Designing a minibinder against ribonuclease VapC

The target is ribonuclease VapC from a Flavobacteriales bacterium, a member of a family known from toxin–antitoxin systems. The site is a largely helical surface, with flanking loops, that mixes hydrophobic and charged side chains.

Target sequence, possibly one domain of the protein: MSGESLVLDTNVALFLLRGDRSAADAIAGQRVVISFITYMELLSKPGMSRAETKAVTAFVNEWPMIELDARIMEEAIRLRKTYRLKIPDAIVAATALTQQIPLLTADGDFERIKDEVAVLMYEV

The starting binder, 80 residues long: MTREEIVDLLREFVSVMKDALEDVENGNSSFFSSPDSALAFFGFHYYQLKRRVAAASPDSEDPDDIPALMDEILAEILAE

Modelled complex:
Amino acid sequence: MSGESLVLDTNVALFLLRGDRSAADAIAGQRVVISFITYMELLSKPGMSRAETKAVTAFVNEWPMIELDARIMEEAIRLRKTYRLKIPDAIVAATALTQQIPLLTADGDFERIKDEVAVLMYEV
Amino acid sequence: MTREEIVDLLREFVSVMKDALEDVENGNSSFFSSPDSALAFFGFHYYQLKRRVAAASPDSEDPDDIPALMDEILAEILAE
Repeated sequence: MSGESLVLDTNVALFLLRGDRSAADAIAGQRVVISFITYMELLSKPGMSRAETKAVTAFVNEWPMIELDARIMEEAIRLRKTYRLKIPDAIVAATALTQQIPLLTADGDFERIKDEVAVLMYEV
Repeated sequence: MTREEIVDLLREFVSVMKDALEDVENGNSSFFSSPDSALAFFGFHYYQLKRRVAAASPDSEDPDDIPALMDEILAEILAE
């Protein structure tokens, strides 16, 4: 694997799954990692057919997934309190923080945590 | 990974892709909005598969051979 690792937030991951070229270019040569909450959000989209579910599940399983553990929970609680993040966002941020991996996101709310997490802004 | 494992992986990839494209063609797809969207998804998934298989084949004499081998096997499967 060449390049560095990136944690994706759910929206960037969705752009990739739907074939967004700019998102694919942003991660070119990088190892993608996702949080437990991103995994759940991607695979819980309502209305997917059986074939779509199988395809999306198979693709998302190519990405290492970081499970929720006590350390990530503690950091997510702290980050949510400190920066007023929504719970899913706090878990994503805590995952990036505990793994010491940059977060690639299109959500400006993550600008709030730049002092603690390397935040890379994905431009639409 | 062995050649046989790679063949099995790629047969499953193709099977899933064909089923998903058929759903798009039949109007049974809510996630893939068009055949082009589905093809872009599978193209990117294939790129990721190449990276995973290459990483899982550390005894390969030349890691660049794995992507080329996968392309050859995929072409054979699609020609069936």

All structures and effects here come from computational prediction, and real binding may differ. Each variant is compared with its parent, the best design up to that point. Substitutions always refer to the binder.

1. Problem: What happens with p.Phe42Ala and p.Arg51Thr, both in helix 2? Solution: Predicted stability is about the same, and the parent stays. Binder Phe42 rests on target Ala55, while Arg51 only grazes target Gln30 and Arg31. Neither replacement keeps a steady contact, but binder Ala20 gains packing on target Ala51 and binder Ser37 hydrogen-bonds to the target's Arg18 backbone, perhaps compensating.

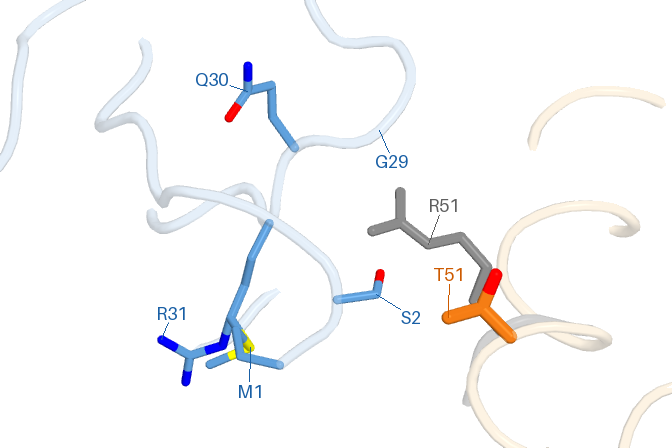
p.Arg51Thr near target Gly29, Gln30 and Arg31, with the old side chain gray, the new one orange and target residues blue. Only one of the repeated predictions is pictured each time, with dashes for its possible hydrogen bonds; the discussion ignores those that don't recur across predictions.

2. Problem: How does the binder respond to p.Asp19Lys in helix 1 and p.Phe32Met in the loop? Solution: The pair is predicted to destabilize the complex severely and is dropped. In the parent, Asp19 brushes target Ala51, and Phe32 meets target Glu52 through packing and a backbone hydrogen bond. The variant has no reliable placement, so either the charge reversal or the lost ring could be responsible.

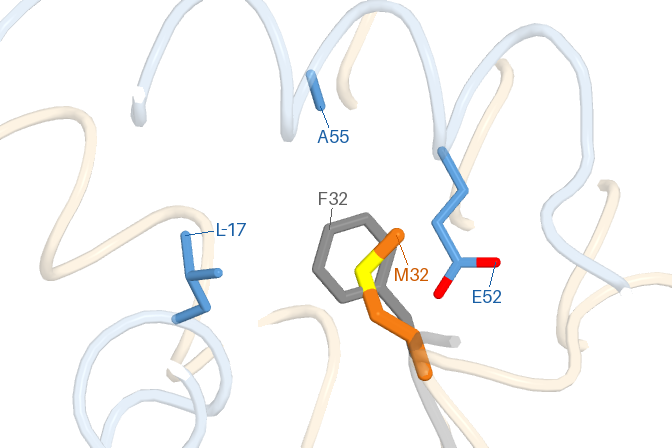
p.Phe32Met with target Leu17, Glu52 and Ala55.

3. Problem: What about p.Phe42Met with p.Arg51Leu? Solution: Strong destabilization is predicted, so the parent stands. No trustworthy binding mode emerges. Variant 1 tolerates losing the same contacts with target Ala55, Gln30 and Arg31, so those contacts do not explain this result.

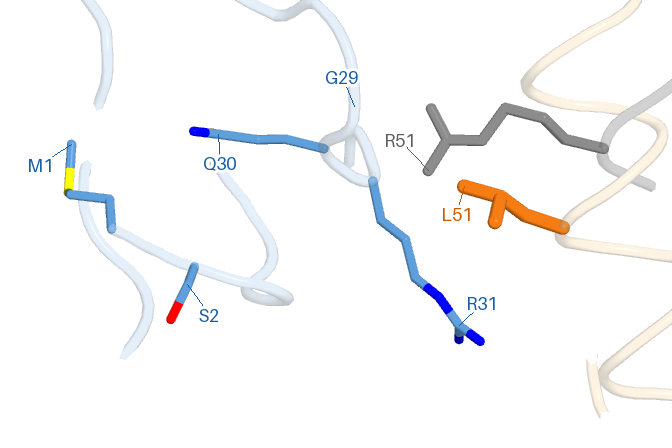
p.Arg51Leu near target Gly29, Gln30 and Arg31.

4. Problem: What follows from p.Glu12Asn, p.Phe32Leu and p.Ser37Phe? Solution: Together they are predicted to destabilize the complex greatly, and none is kept. Asparagine lacks the charge for binder Glu12's salt bridge to target Lys54, leucine removes the ring beside target Glu52, and phenylalanine adds bulk where Ser37 skims target Arg18. The variant's position is too uncertain to single out a cause.

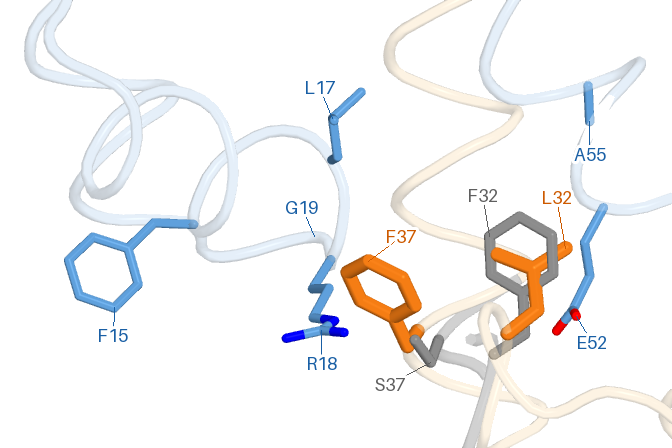
p.Phe32Leu and p.Ser37Phe, laid onto the parent's pose, with target Leu17, Arg18 and Glu52.

5. Problem: What do p.Ser37Glu and p.Gln48Leu do in helix 2? Solution: They are predicted to stabilize the complex, and this variant becomes the parent. Binder Glu37 lies against target Arg18, which serine hardly reached. Leu48 keeps glutamine's contacts with target Phe59 and Glu62 and adds Trp63. An acid beside arginine and a hydrophobe beside aromatic rings are both plausible contributors.

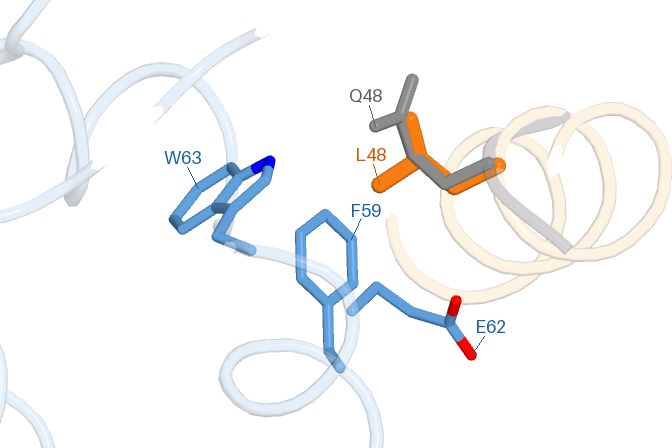
p.Gln48Leu with target Phe59, Glu62 and Trp63.

6. Problem: How do p.Glu37Val and p.Phe41Val fare? Solution: The prediction is a sharply destabilized complex, and both are discarded. The parent's Glu37 leans on target Arg18, and its Phe41 covers target Leu17, Ala55, Val56 and Phe59. Valine is shorter than either and less favorable in helices, which may matter, but there is no dependable model of the new contacts.

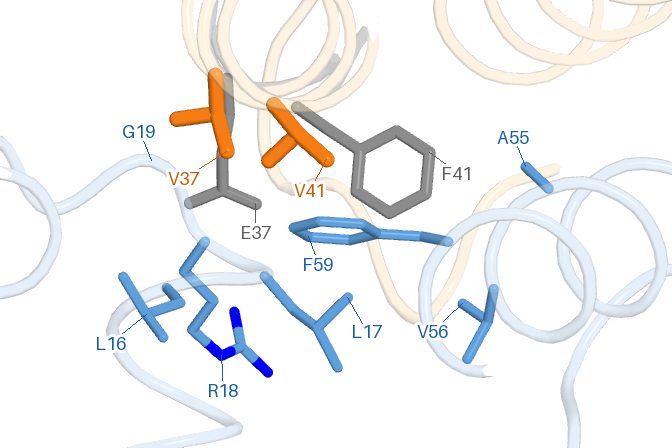
p.Phe41Val and p.Glu37Val with target Leu17, Arg18, Ala55, Val56 and Phe59.

7. Problem: What is the effect of p.Ser29Ala in the loop with p.Phe44Ile in helix 2? Solution: This pair is predicted to stabilize the complex and is carried forward. Binder Ala29 packs against target Glu52 in place of serine's hydrogen bond. Ile44 retains target Leu16 and Phe59, leaves Ile27, and meets Gly19 and Ala24. Binder Glu37 also gains a salt bridge to target Arg18, and binder Tyr47 a hydrogen bond to the target's Gly29 backbone, so the smaller side chain may let helix 2 settle more closely.

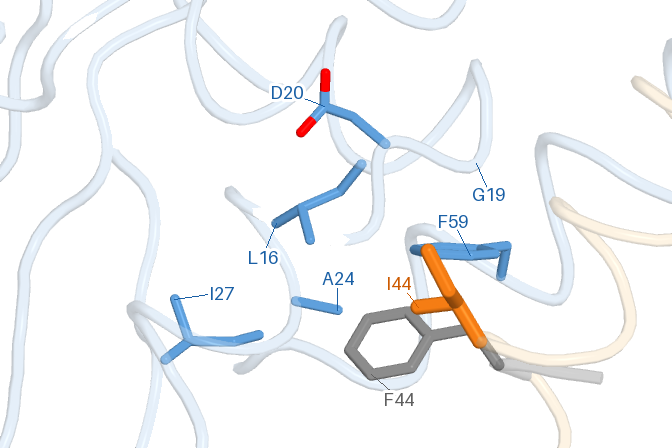
p.Phe44Ile with target Leu16, Gly19, Ala24, Ile27 and Phe59.

8. Problem: Where do p.Ile44Gly and p.Arg52His lead? Solution: They are predicted to destabilize the complex and are rejected. Glycine gives up isoleucine's packing, leaving only a faint touch on target Phe59. Binder His52 still meets target Glu62, but with a hydrogen bond replacing the salt bridge. Binder Ala40, Tyr47 and Leu48 lose contacts too, suggesting a looser helix 2.

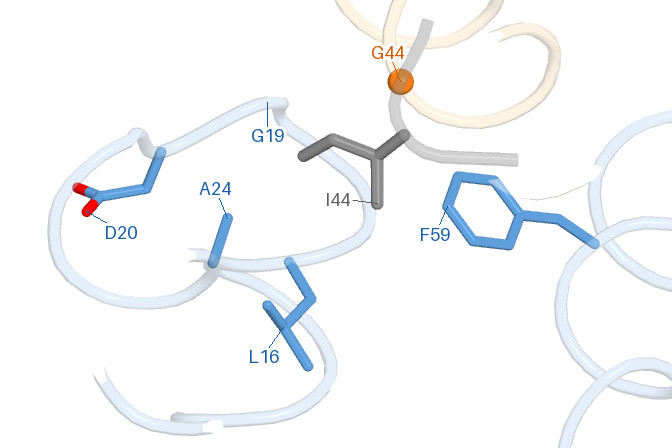
p.Ile44Gly with target Leu16, Gly19, Ala24 and Phe59.

9. Problem: What comes of p.Phe41Gly and p.Arg51Lys? Solution: Little change in stability is predicted, and the parent is retained. Binder Gly41 only skims the target around Leu17 and Phe59, where the ring packed. Lys51 loses arginine's packing on target Gly29 and its hydrogen bond to the Gln30 backbone, while binder Phe31 gains target Leu14. Despite its many contacts, the Phe41 ring appears dispensable.

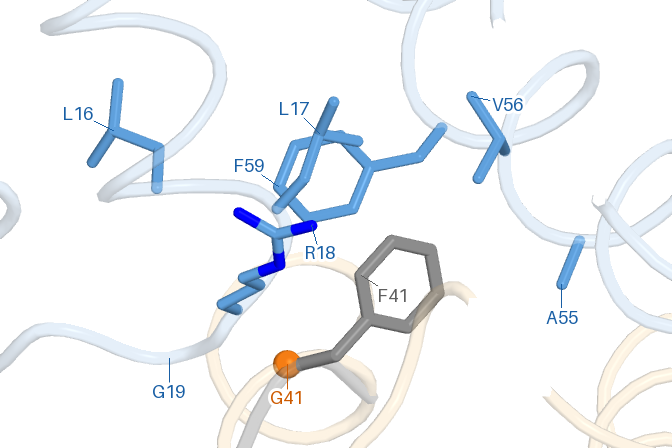
p.Phe41Gly with target Leu17, Ala55, Val56 and Phe59.

10. Problem: What if p.Phe41Gly comes with p.Ala20Val and p.Tyr47Glu? Solution: The trio is predicted to stabilize the complex, making it the new parent. In helix 1, binder Val20 packs on target Ala51 and Glu52, where alanine barely reached Ala51. Glu47 trades tyrosine's hydrogen bond to the target's Gly29 backbone for a salt bridge with target Arg21, although binder Glu37 loses its bridge to target Arg18. Gly41 again makes only light contact, so the gain may come from the added packing or the new charge pair.

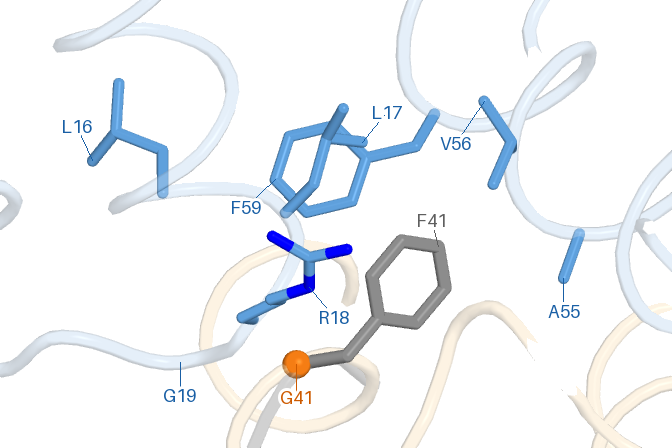
p.Phe41Gly with target Leu16, Leu17, Arg18, Gly19 and Phe59.

11. Problem: What results from p.Val20Asp and p.Gly41Ser? Solution: The model predicts that they destabilize the complex, so neither is adopted. Binder Asp20 touches target Glu52 and Ala55, probably at the cost of repulsion between the two acids. Ser41 adds a hydrogen bond to the target's Leu17 backbone, but binder Ser30 loses one to target Met48, and binder Ile44 comes off target Leu16.

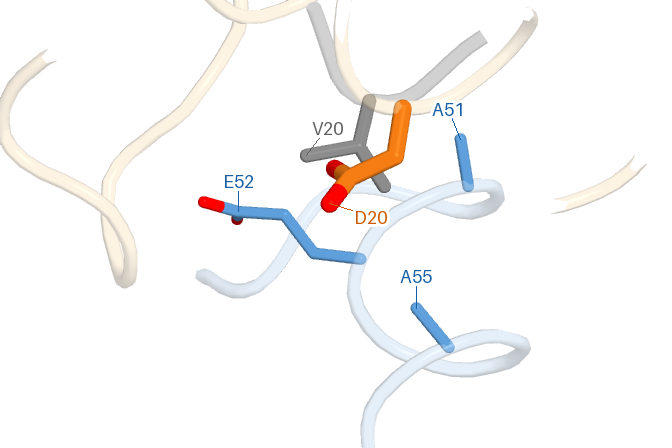
p.Val20Asp with target Ala51, Glu52 and Ala55.

12. Problem: How does p.Ala29Phe combine with p.Glu37Ser? Solution: Destabilization is the predicted result, and the parent remains. Binder Phe29 hardly reaches target Glu52, against which alanine packed, and binder Val20 loses that contact too. Ser37 exchanges packing on target Arg18 for a hydrogen bond to its backbone. The ring may fit the loop poorly, or the longer acid may be missed.

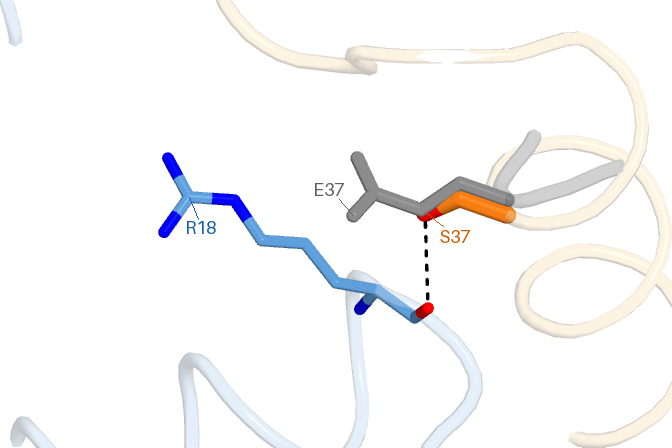
p.Glu37Ser with target Arg18.

13. Problem: What do p.Ala29Gln and p.Phe32Arg do to the loop's interface? Solution: They are predicted to destabilize the complex and are set aside. Binder Arg32 forms a salt bridge with target Glu52, replacing the packing and backbone hydrogen bond there, while Gln29 only brushes target Ser49 and Glu52. Binder Ser30 loses its hydrogen bonds to target Gly47, Met48 and Glu52. The new charge pair apparently cannot make up for that network.

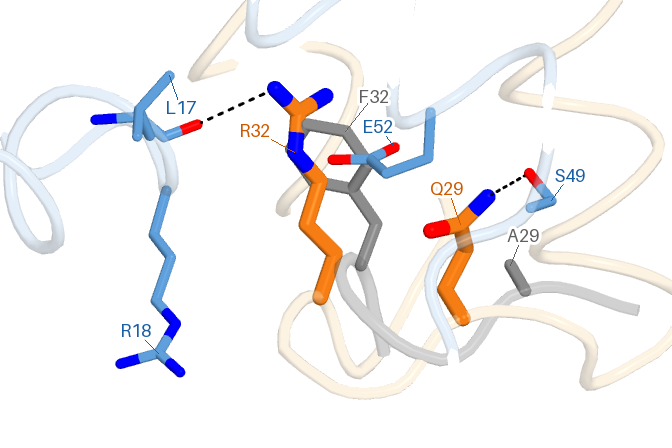
p.Phe32Arg and p.Ala29Gln with target Leu17, Arg18, Ser49 and Glu52.

14. Problem: What changes with p.Ile44Val and p.Glu47Arg? Solution: Predicted stability is essentially level, leaving the parent in place. Binder Val44 keeps target Gly19, Ala24 and Phe59 but loses Leu16 and Asp20. Arg47 forms a salt bridge with target Asp25 instead of Arg21, and binder Glu37 regains its bridge to target Arg18. Position 47 seems able to find a partner with either charge.

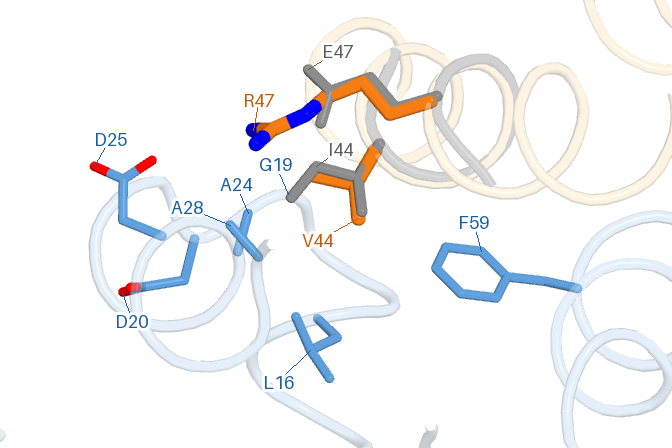
p.Ile44Val and p.Glu47Arg with target Leu16, Gly19, Ala24, Asp25 and Phe59.

15. Problem: How do p.Phe31Leu and p.Glu37Pro affect the complex? Solution: They are predicted to destabilize it and are not retained. Binder Phe31 nestles among target Leu14, Leu17, Arg18, Lys45, Met48, Glu52 and Val56. Leucine preserves the backbone hydrogen bonds to target Arg18 and Glu52 but none of the packing, suggesting that this pocket favors a ring. Binder Pro37 also loosens contact with target Arg18 and may share the blame.

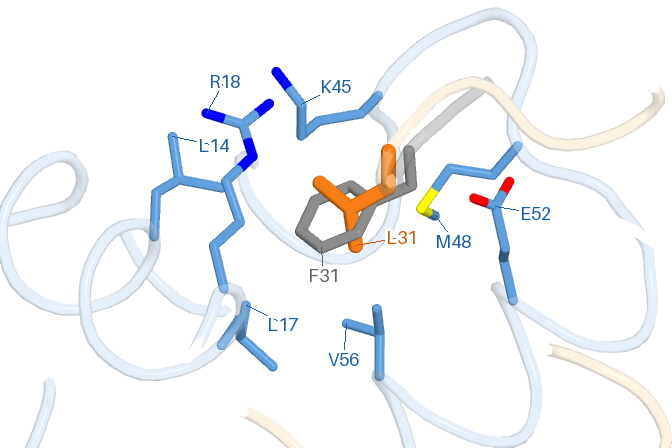
p.Phe31Leu with target Leu14, Leu17, Arg18, Met48, Glu52 and Val56.

16. Problem: What is the outcome of p.His45Val with p.Leu48Val? Solution: A large destabilization is predicted, and the parent is kept. Binder Val45 holds only target Phe59, losing histidine's packing on Ala58 and Glu62 and its hydrogen bond to Glu62. Val48 keeps target Glu62 but loses Phe59 and Trp63, and binder Ile44 also leaves Phe59. The valines are probably too short to cover this patch, and a new salt bridge from binder Glu12 to target Lys54 does not offset the loss.

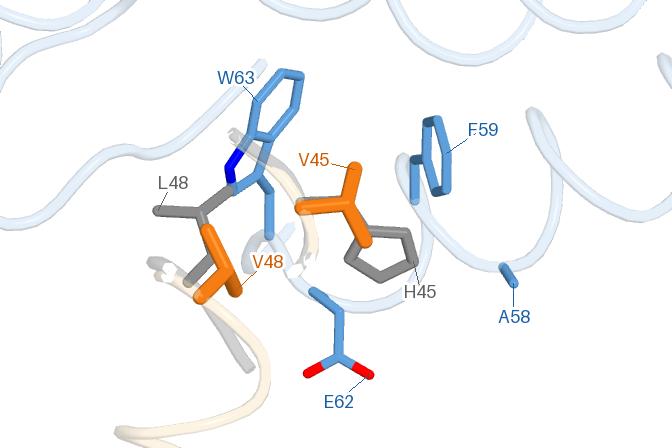
p.His45Val and p.Leu48Val with target Ala58, Phe59, Glu62 and Trp63.

The best design is variant 10, which carries p.Ala20Val, p.Ser29Ala, p.Ser37Glu, p.Phe41Gly, p.Phe44Ile, p.Tyr47Glu and p.Gln48Leu. It is predicted to form a much more stable complex than the starting binder, with a confidently modelled interface.

Its sequence: MTREEIVDLLREFVSVMKDVLEDVENGNASFFSSPDEALAGFGIHYELLKRRVAAASPDSEDPDDIPALMDEILAEILAE

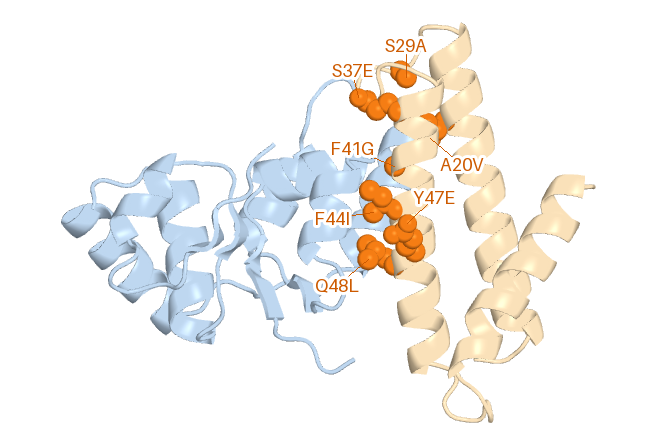
The whole complex, with the target pale blue, the binder pale orange and side chains that differ from the start as orange spheres.

So what does VapC want from a binder? Every variant changes several residues, so individual preferences are inferences. In the binder's loop, the predictions favor Phe31 in the pocket around target Leu17 and Val56, with a small Ala29, a hydrogen-bonding Ser30 and an aromatic Phe32 around target Glu52. In helix 1, they favor a compact hydrophobe such as Val20 near target Ala51.

In helix 2, they favor a branched hydrophobe at 44, His45 and Leu48 over target Phe59, Glu62 and Trp63, Arg52 paired with target Glu62, and Glu37 against target Arg18. Position 47 accepts either charge, and 41 can be glycine. The predictions argue against placing an acid at 20 beside target Glu52, replacing the loop's rings, removing the side chain at 44, or shortening 45 and 48 together.